Designing a nanobody against a Sphingobacteriaceae DUF1684 protein

The starting design was a 116-residue nanobody modelled against one face of a DUF1684 domain-containing protein from Sphingobacteriaceae. All structures and effects described here were computed, by predicting complexes and comparing their interfaces, and none was measured.

Target sequence: MKIFTFLLLLISMNSFAQSYAEQIAKHREAYMQDFIKDERAPLKKSDLQNLHFYDADSTYKIFATIALLKNEKVFKMPAFNGSSSDYYRYAHVNFVLDEKKIQMTLYRSVALSNNPLYKDHLFLPFTDETNNKETYGGGRYIDLDAKEIVDNHIEIDFNKAYNPYCAFSEGYRCPVPPEENDLQLAIKAGEKLYTGKKKHQK

Starting nanobody: EVQLVESGGGLVQAGGSLRLFCAASGFTVSDYLVAWLRQAPGKRREWVALINRAGSTRYADSVKDRFTISRDNAKNTVSLQMNSLKPEDTAIYFCARLKPQLNLLWGQGTQVTVSS

Structure prediction before any mutation:
Amino acid sequence: MKIFTFLLLLISMNSFAQSYAEQIAKHREAYMQDFIKDERAPLKKSDLQNLHFYDADSTYKIFATIALLKNEKVFKMPAFNGSSSDYYRYAHVNFVLDEKKIQMTLYRSVALSNNPLYKDHLFLPFTDETNNKETYGGGRYIDLDAKEIVDNHIEIDFNKAYNPYCAFSEGYRCPVPPEENDLQLAIKAGEKLYTGKKKHQK
Amino acid sequence: EVQLVESGGGLVQAGGSLRLFCAASGFTVSDYLVAWLRQAPGKRREWVALINRAGSTRYADSVKDRFTISRDNAKNTVSLQMNSLKPEDTAIYFCARLKPQLNLLWGQGTQVTVSS
């Protein structure tokens, strides 16, 4: 009876751990399939073998405090191709990772704010110490939704950080992560450097 | 493998009801914003209703209080209950998912025809 109870607990714990890792694996498979399904995407099926990710690590799923900003003015967020787009700072998020206090800024696109499908979209571009080593040198992105804010908190899962399309091809407009979102630590989670040949604009 | 498939369209008389279904495969539907859009002949595609990752919903003014979007995480589906249908609701209805680069993944659509 005691051995049977211990076995049930082990089965339950294993199922929970597999659920998170399986959830991240499903997210990544959907991400990779989107290159095939979206005619505007830069990669083909044969390129997908060159996409890489850190192992799923739940320590990079962050429960952050969030403080909304007031009276923020619109600014031009530059893109790597020399263009720019109108954004404003929406909120600061604060958390502790590897015993370091970290603040990041969430942004809203003015253009997307006027589109009912993207009214609540929040943009989290960032750089960290992995860039130009294990990850893309131009930084990575996370997408969030303002309705995910609950009791002054929001979940930020760096395991879902992804490369801008500029990591794969010329000809895309990719916002440059602002200096205030340059993190002084290595975020060893999410998408790694693409190892295939970069596509050219035609 | 990643796709959305709409169903439940058909012919209905004005004042009637229909329920549309959007079946998602290759991804977990609750991880994304999912929307219903529609396109009437000769008109631009317009959004109708959406449900976000947190389960919050929004509706276009033209369908508010008549349409209800819901999500069934166990079946990995999103549905649209359409009540008090009007001839102006005649359209092809599409299910769409927000992609990481803010692009939409579309289904093939299902026809809804409302006769007077």

Residues are numbered sequentially along each chain, not by an antibody scheme. The nanobody's CDR2 formed salt bridges from Arg53 and Arg58 to the target's Glu148 and Asp120, and a hydrogen bond from Asn52 to Asp145. CDR3 reached the target's Asp34, Lys37, Asp38, Arg40, Tyr118 and Tyr162. Nanobody Trp47 and Leu50 rested on a target loop around Leu117. Each variant was compared with the parent, the best design up to that point.

K99E, in CDR3, was predicted to diminish binding severely. Lys99 had only grazed the target's Asp34, yet with glutamate there the model found no reliable pose. The new negative charge was probably repelled by Asp34 and nearby Asp38.

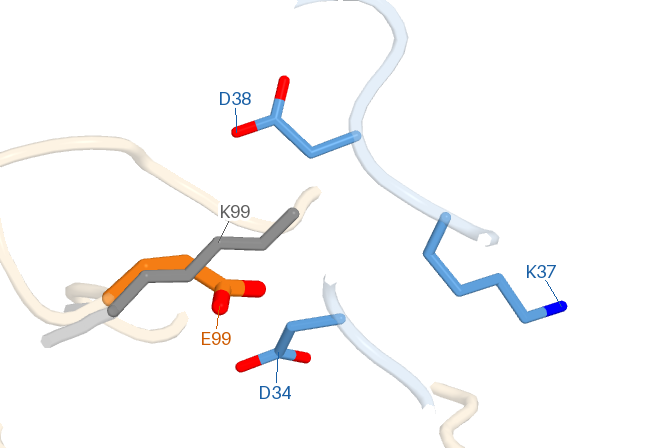
K99E laid onto the parent's pose, with the old side chain gray, the new one orange, and target Asp34, Lys37 and Asp38 blue. In every panel, a dashed line is a polar contact in that particular model; a bond that most other predictions lack is treated as absent in the text.

With N103Y, also in CDR3, predicted affinity fell. Asn103 had hydrogen-bonded to the target's Asp38 and Arg40. Tyrosine lay against Asp34, Lys37 and Asp38 but made neither bond, suggesting that a compact amide, able to both donate and accept hydrogen bonds, suited this spot better than a large ring.

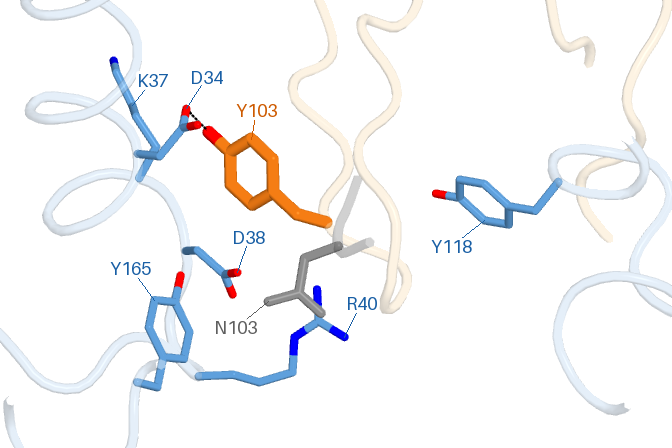
N103Y with target Asp34, Lys37, Asp38, Arg40, Tyr118 and Tyr165.

The K99D variant was far less likely to bind, by the model. The lysine's light touch on target Asp34 again gave way to a complex that could not be placed with confidence. Two acids of different lengths faring alike pointed to charge as the cause.

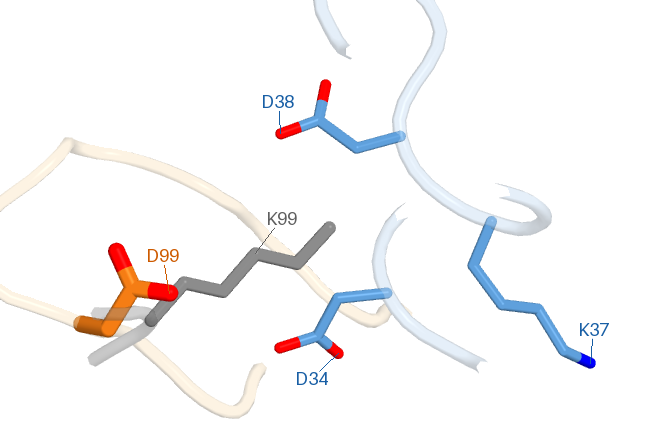
K99D with target Asp34, Lys37 and Asp38.

S56F, in CDR2, was predicted to boost binding. Both serine and phenylalanine lay against the target's Lys147, but a ring offers more surface to the hydrocarbon part of a lysine. Farther away, nanobody Val2 gained contact with target Lys37, and Gln101 and Leu102 gained backbone hydrogen bonds with target Arg40, so the benefit may not have been wholly local. This variant became the parent.

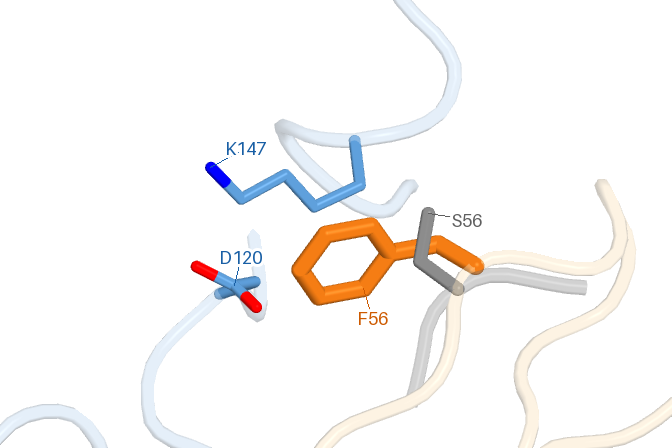
S56F with target Asp120 and Lys147.

P100K, in CDR3, was expected to make a much weaker binder. Pro100 had nestled against the target's Tyr118 and His121, whereas the lysine variant had no dependable pose. A long, charged side chain may have been hard to accommodate among those rings.

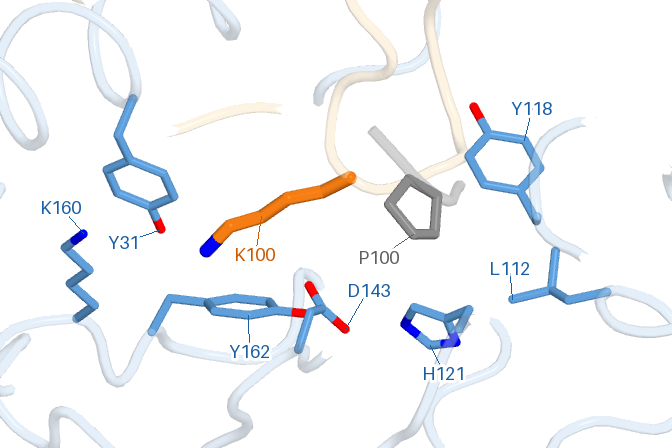
P100K laid onto the parent's pose, with target Tyr31, Leu112, Tyr118, His121, Asp143, Lys160 and Tyr162.

Predicted affinity dropped with Y32F, in CDR1. Tyr32 had brushed the target's His27 and Ala30, and phenylalanine brushed only Ala30. Nanobody Val2 also lost its contacts with Ala30 and Lys37. The hydroxyl may have helped seat this edge of the binder, though such faint contacts explain little.

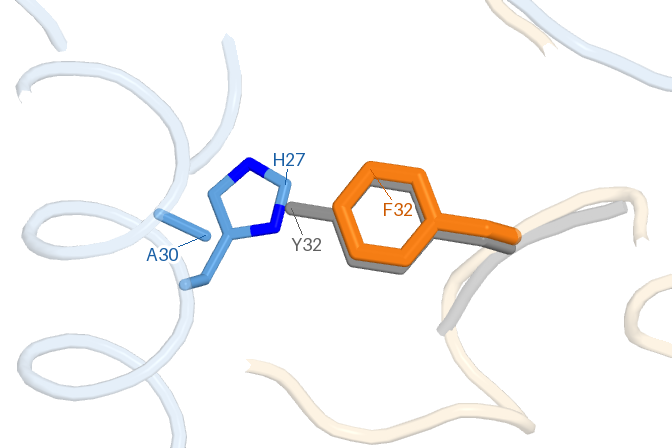
Y32F with target His27 and Ala30.

The CDR3 change Q101D left the nanobody less likely to bind, by the model. Gln101 had made a backbone hydrogen bond with the target's Arg40. Aspartate instead packed against and hydrogen-bonded to Tyr165, but sat close to the like-charged Asp38. Neighbouring Lys99 also switched its salt bridge from target Asp34 to Asp38. Repulsion plausibly outweighed the new hydrogen bond.

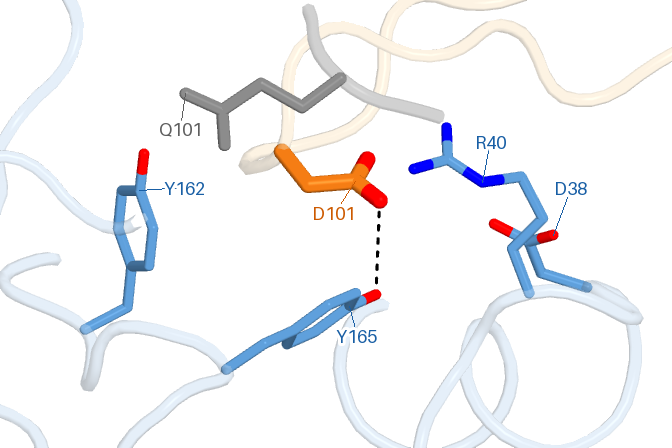
Q101D with target Asp38, Arg40, Tyr162 and Tyr165.

For L98Y, in CDR3, the prediction was diminished binding. Leu98 had touched the target's Leu117 and Tyr118, while tyrosine traded Leu117 for His121. Next door, Lys99 lost its salt bridge to target Asp34 and its backbone hydrogen bond with Tyr118. The larger ring seems to have unsettled the loop.

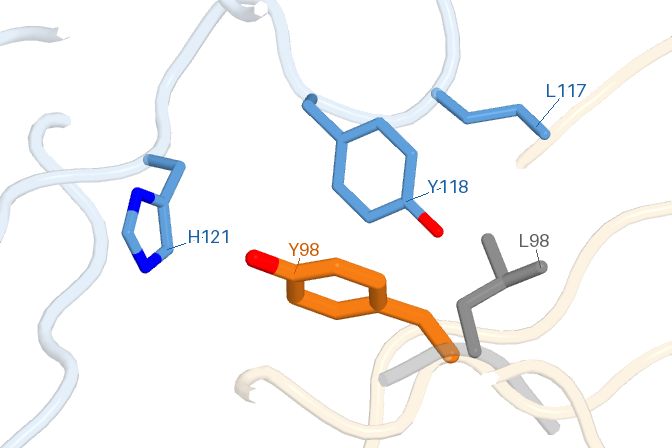
L98Y with target Leu117, Tyr118 and His121.

With K99M, predicted affinity rose. In the parent, Lys99 had a salt bridge to the target's Asp34 and a backbone hydrogen bond with Tyr118. Methionine gave up both and packed against Asp34 and Asp38. The loop's other contacts shifted too: Pro100 exchanged target Tyr118 and His121 for Tyr31, Gln101 met Tyr165, and Leu102 met Leu112. Evidently this position needed no positive charge, and a flexible neutral chain could lie beside the aspartates without repelling them. The change was carried forward alongside S56F.

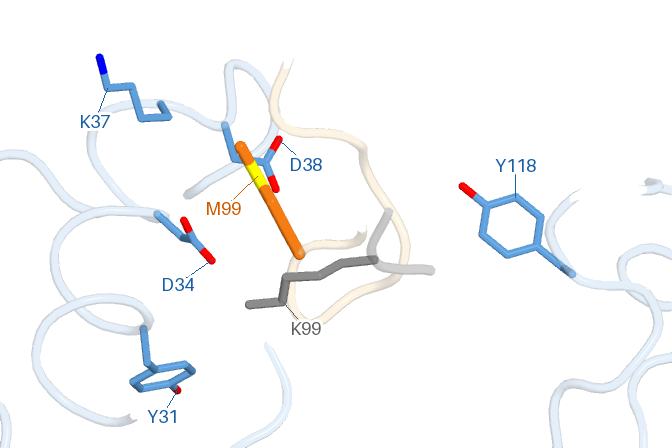
K99M with target Tyr31, Asp34, Lys37, Asp38 and Tyr118.

L102D, in CDR3, was predicted to diminish binding drastically. Leu102 had sat against the target's Leu112, Tyr118 and His121, with a backbone hydrogen bond to Tyr118. With aspartate, no credible pose emerged. Stripping water from a charge in this largely nonpolar patch would probably be costly, especially near target Asp143.

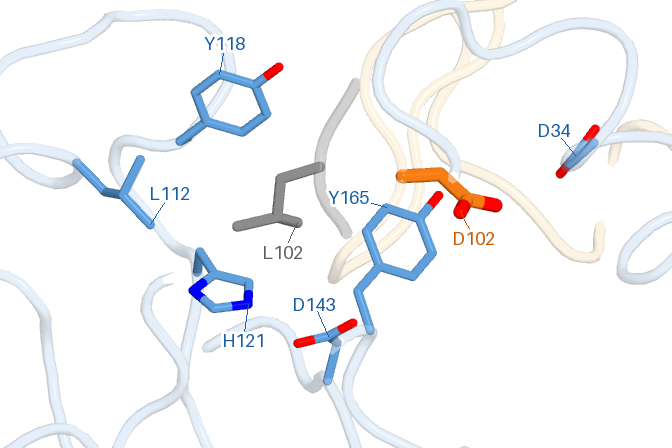
L102D laid onto the parent's pose, with target Asp34, Leu112, Tyr118, His121, Asp143 and Tyr165.

The CDR2 variant R58N was expected to be a weaker binder. Arg58 had formed a salt bridge with the target's Asp120 and lain along Lys119, despite their like charges. The shorter, neutral asparagine scarcely reached Lys119 and lost the bridge, which apparently mattered more than relieving the repulsion.

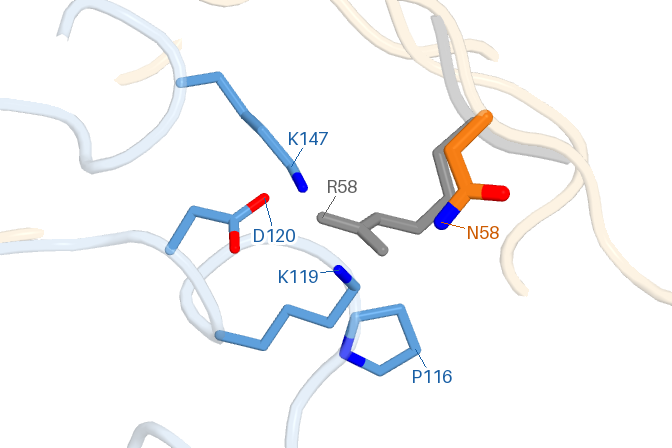
R58N with target Pro116, Lys119, Asp120 and Lys147.

L102I left predicted affinity essentially unchanged. Isoleucine kept the leucine's contacts with target Leu112, Tyr118 and His121, though not the backbone hydrogen bond. Set beside the aspartate result, this suggested that hydrophobic character counted for more here than exact branching. The parent kept Leu102.

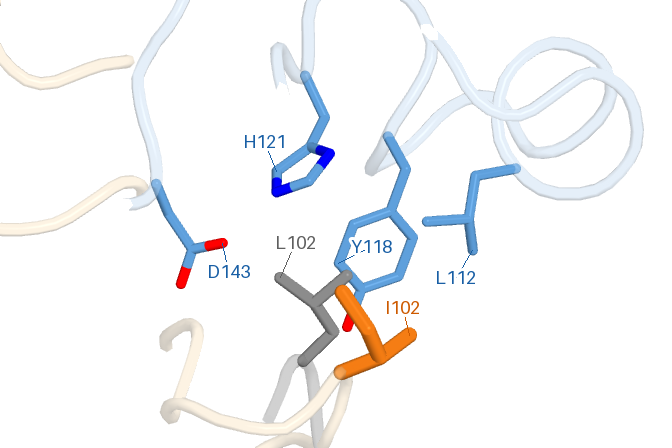
L102I with target Leu112, Tyr118, His121 and Asp143.

The model rated F56Q less likely to bind. Glutamine still touched the target's Lys147, but nearby nanobody Asn52 lost its hydrogen bond and packing with Asp145. Phenylalanine had now outdone two polar residues, consistent with a preference for a broad nonpolar face.

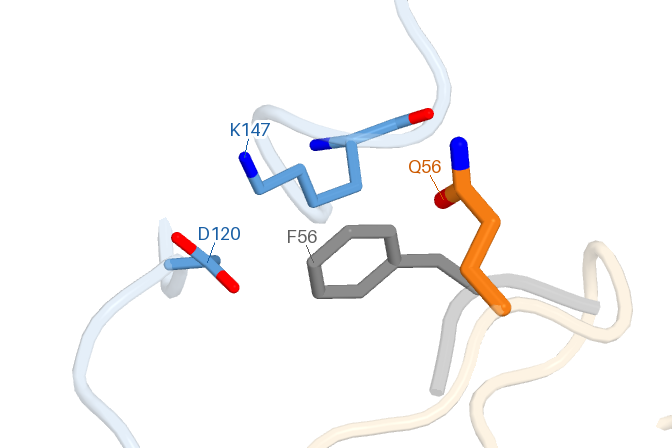
F56Q with target Asp120 and Lys147.

P100S was predicted to boost binding. Serine touched the target's Tyr31 just as proline had, and nanobody Leu102 lost contact with target Leu112, so the contacts do not explain the gain. A small residue may have freed the backbone without adding the bulk and charge of the lysine tried in an earlier parent. This variant became the new parent.

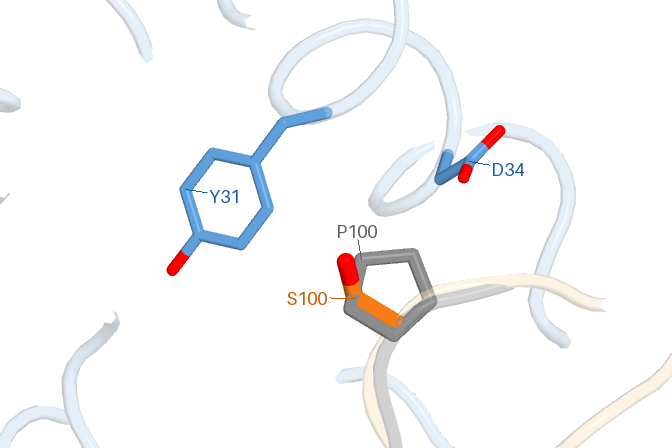
P100S with target Tyr31 and Asp34.

Predicted affinity fell steeply with R58L. Leucine still lay against the target's Lys119 but could not replace arginine's salt bridge to Asp120, and nanobody Trp47 lost contact with target Leu117. Both replacements for Arg58 had removed that bridge, making it the likeliest reason arginine was preferred.

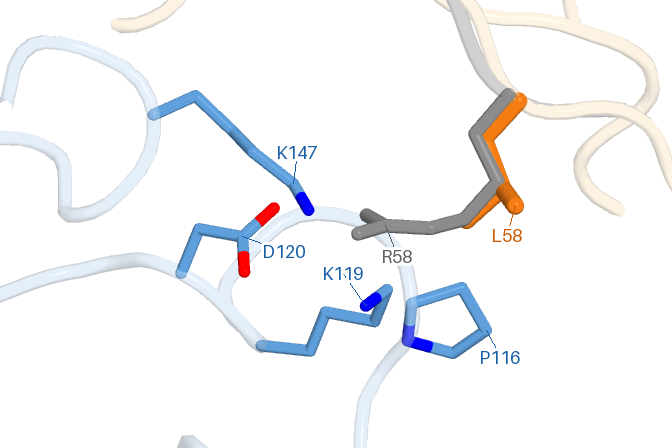
R58L with target Pro116, Lys119, Asp120 and Lys147.

The best design was S56F/K99M/P100S, which had a confidently modelled interface and was expected to be a much stronger binder than the starting nanobody.

Final nanobody: EVQLVESGGGLVQAGGSLRLFCAASGFTVSDYLVAWLRQAPGKRREWVALINRAGFTRYADSVKDRFTISRDNAKNTVSLQMNSLKPEDTAIYFCARLMSQLNLLWGQGTQVTVSS

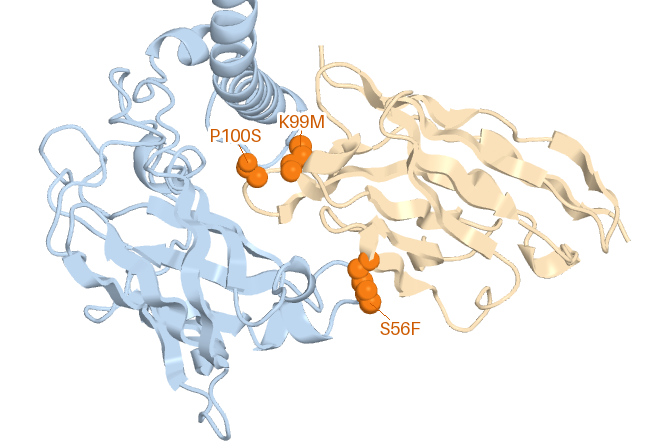
The final complex, with the target pale blue, the nanobody pale orange, and the side chains changed from the start as orange spheres.

For this target, the predictions favor a binder gripping with both CDR2 and CDR3. In CDR2, they favor arginine at 58 to reach target Asp120 and phenylalanine at 56 against Lys147. In CDR3, they favor leucine at 98 against target Tyr118, neutral methionine at 99 beside Asp34 and Asp38, a small serine at 100 by Tyr31, and glutamine at 101 by Tyr162 and Tyr165. Position 102 suits leucine or isoleucine near Tyr118 and His121, and 103 suits asparagine beside Asp38 and Arg40. The polar links from binder Asn52, Arg53 and Arg97 and the packing of Trp47 and Leu50 were present in both the starting and final designs, but those positions were never varied. The predictions argue against acids at binder positions 99, 101 and 102, lysine at 100, tyrosine at 98 or 103, removing the hydroxyl of Tyr32, and giving up the salt bridge from Arg58.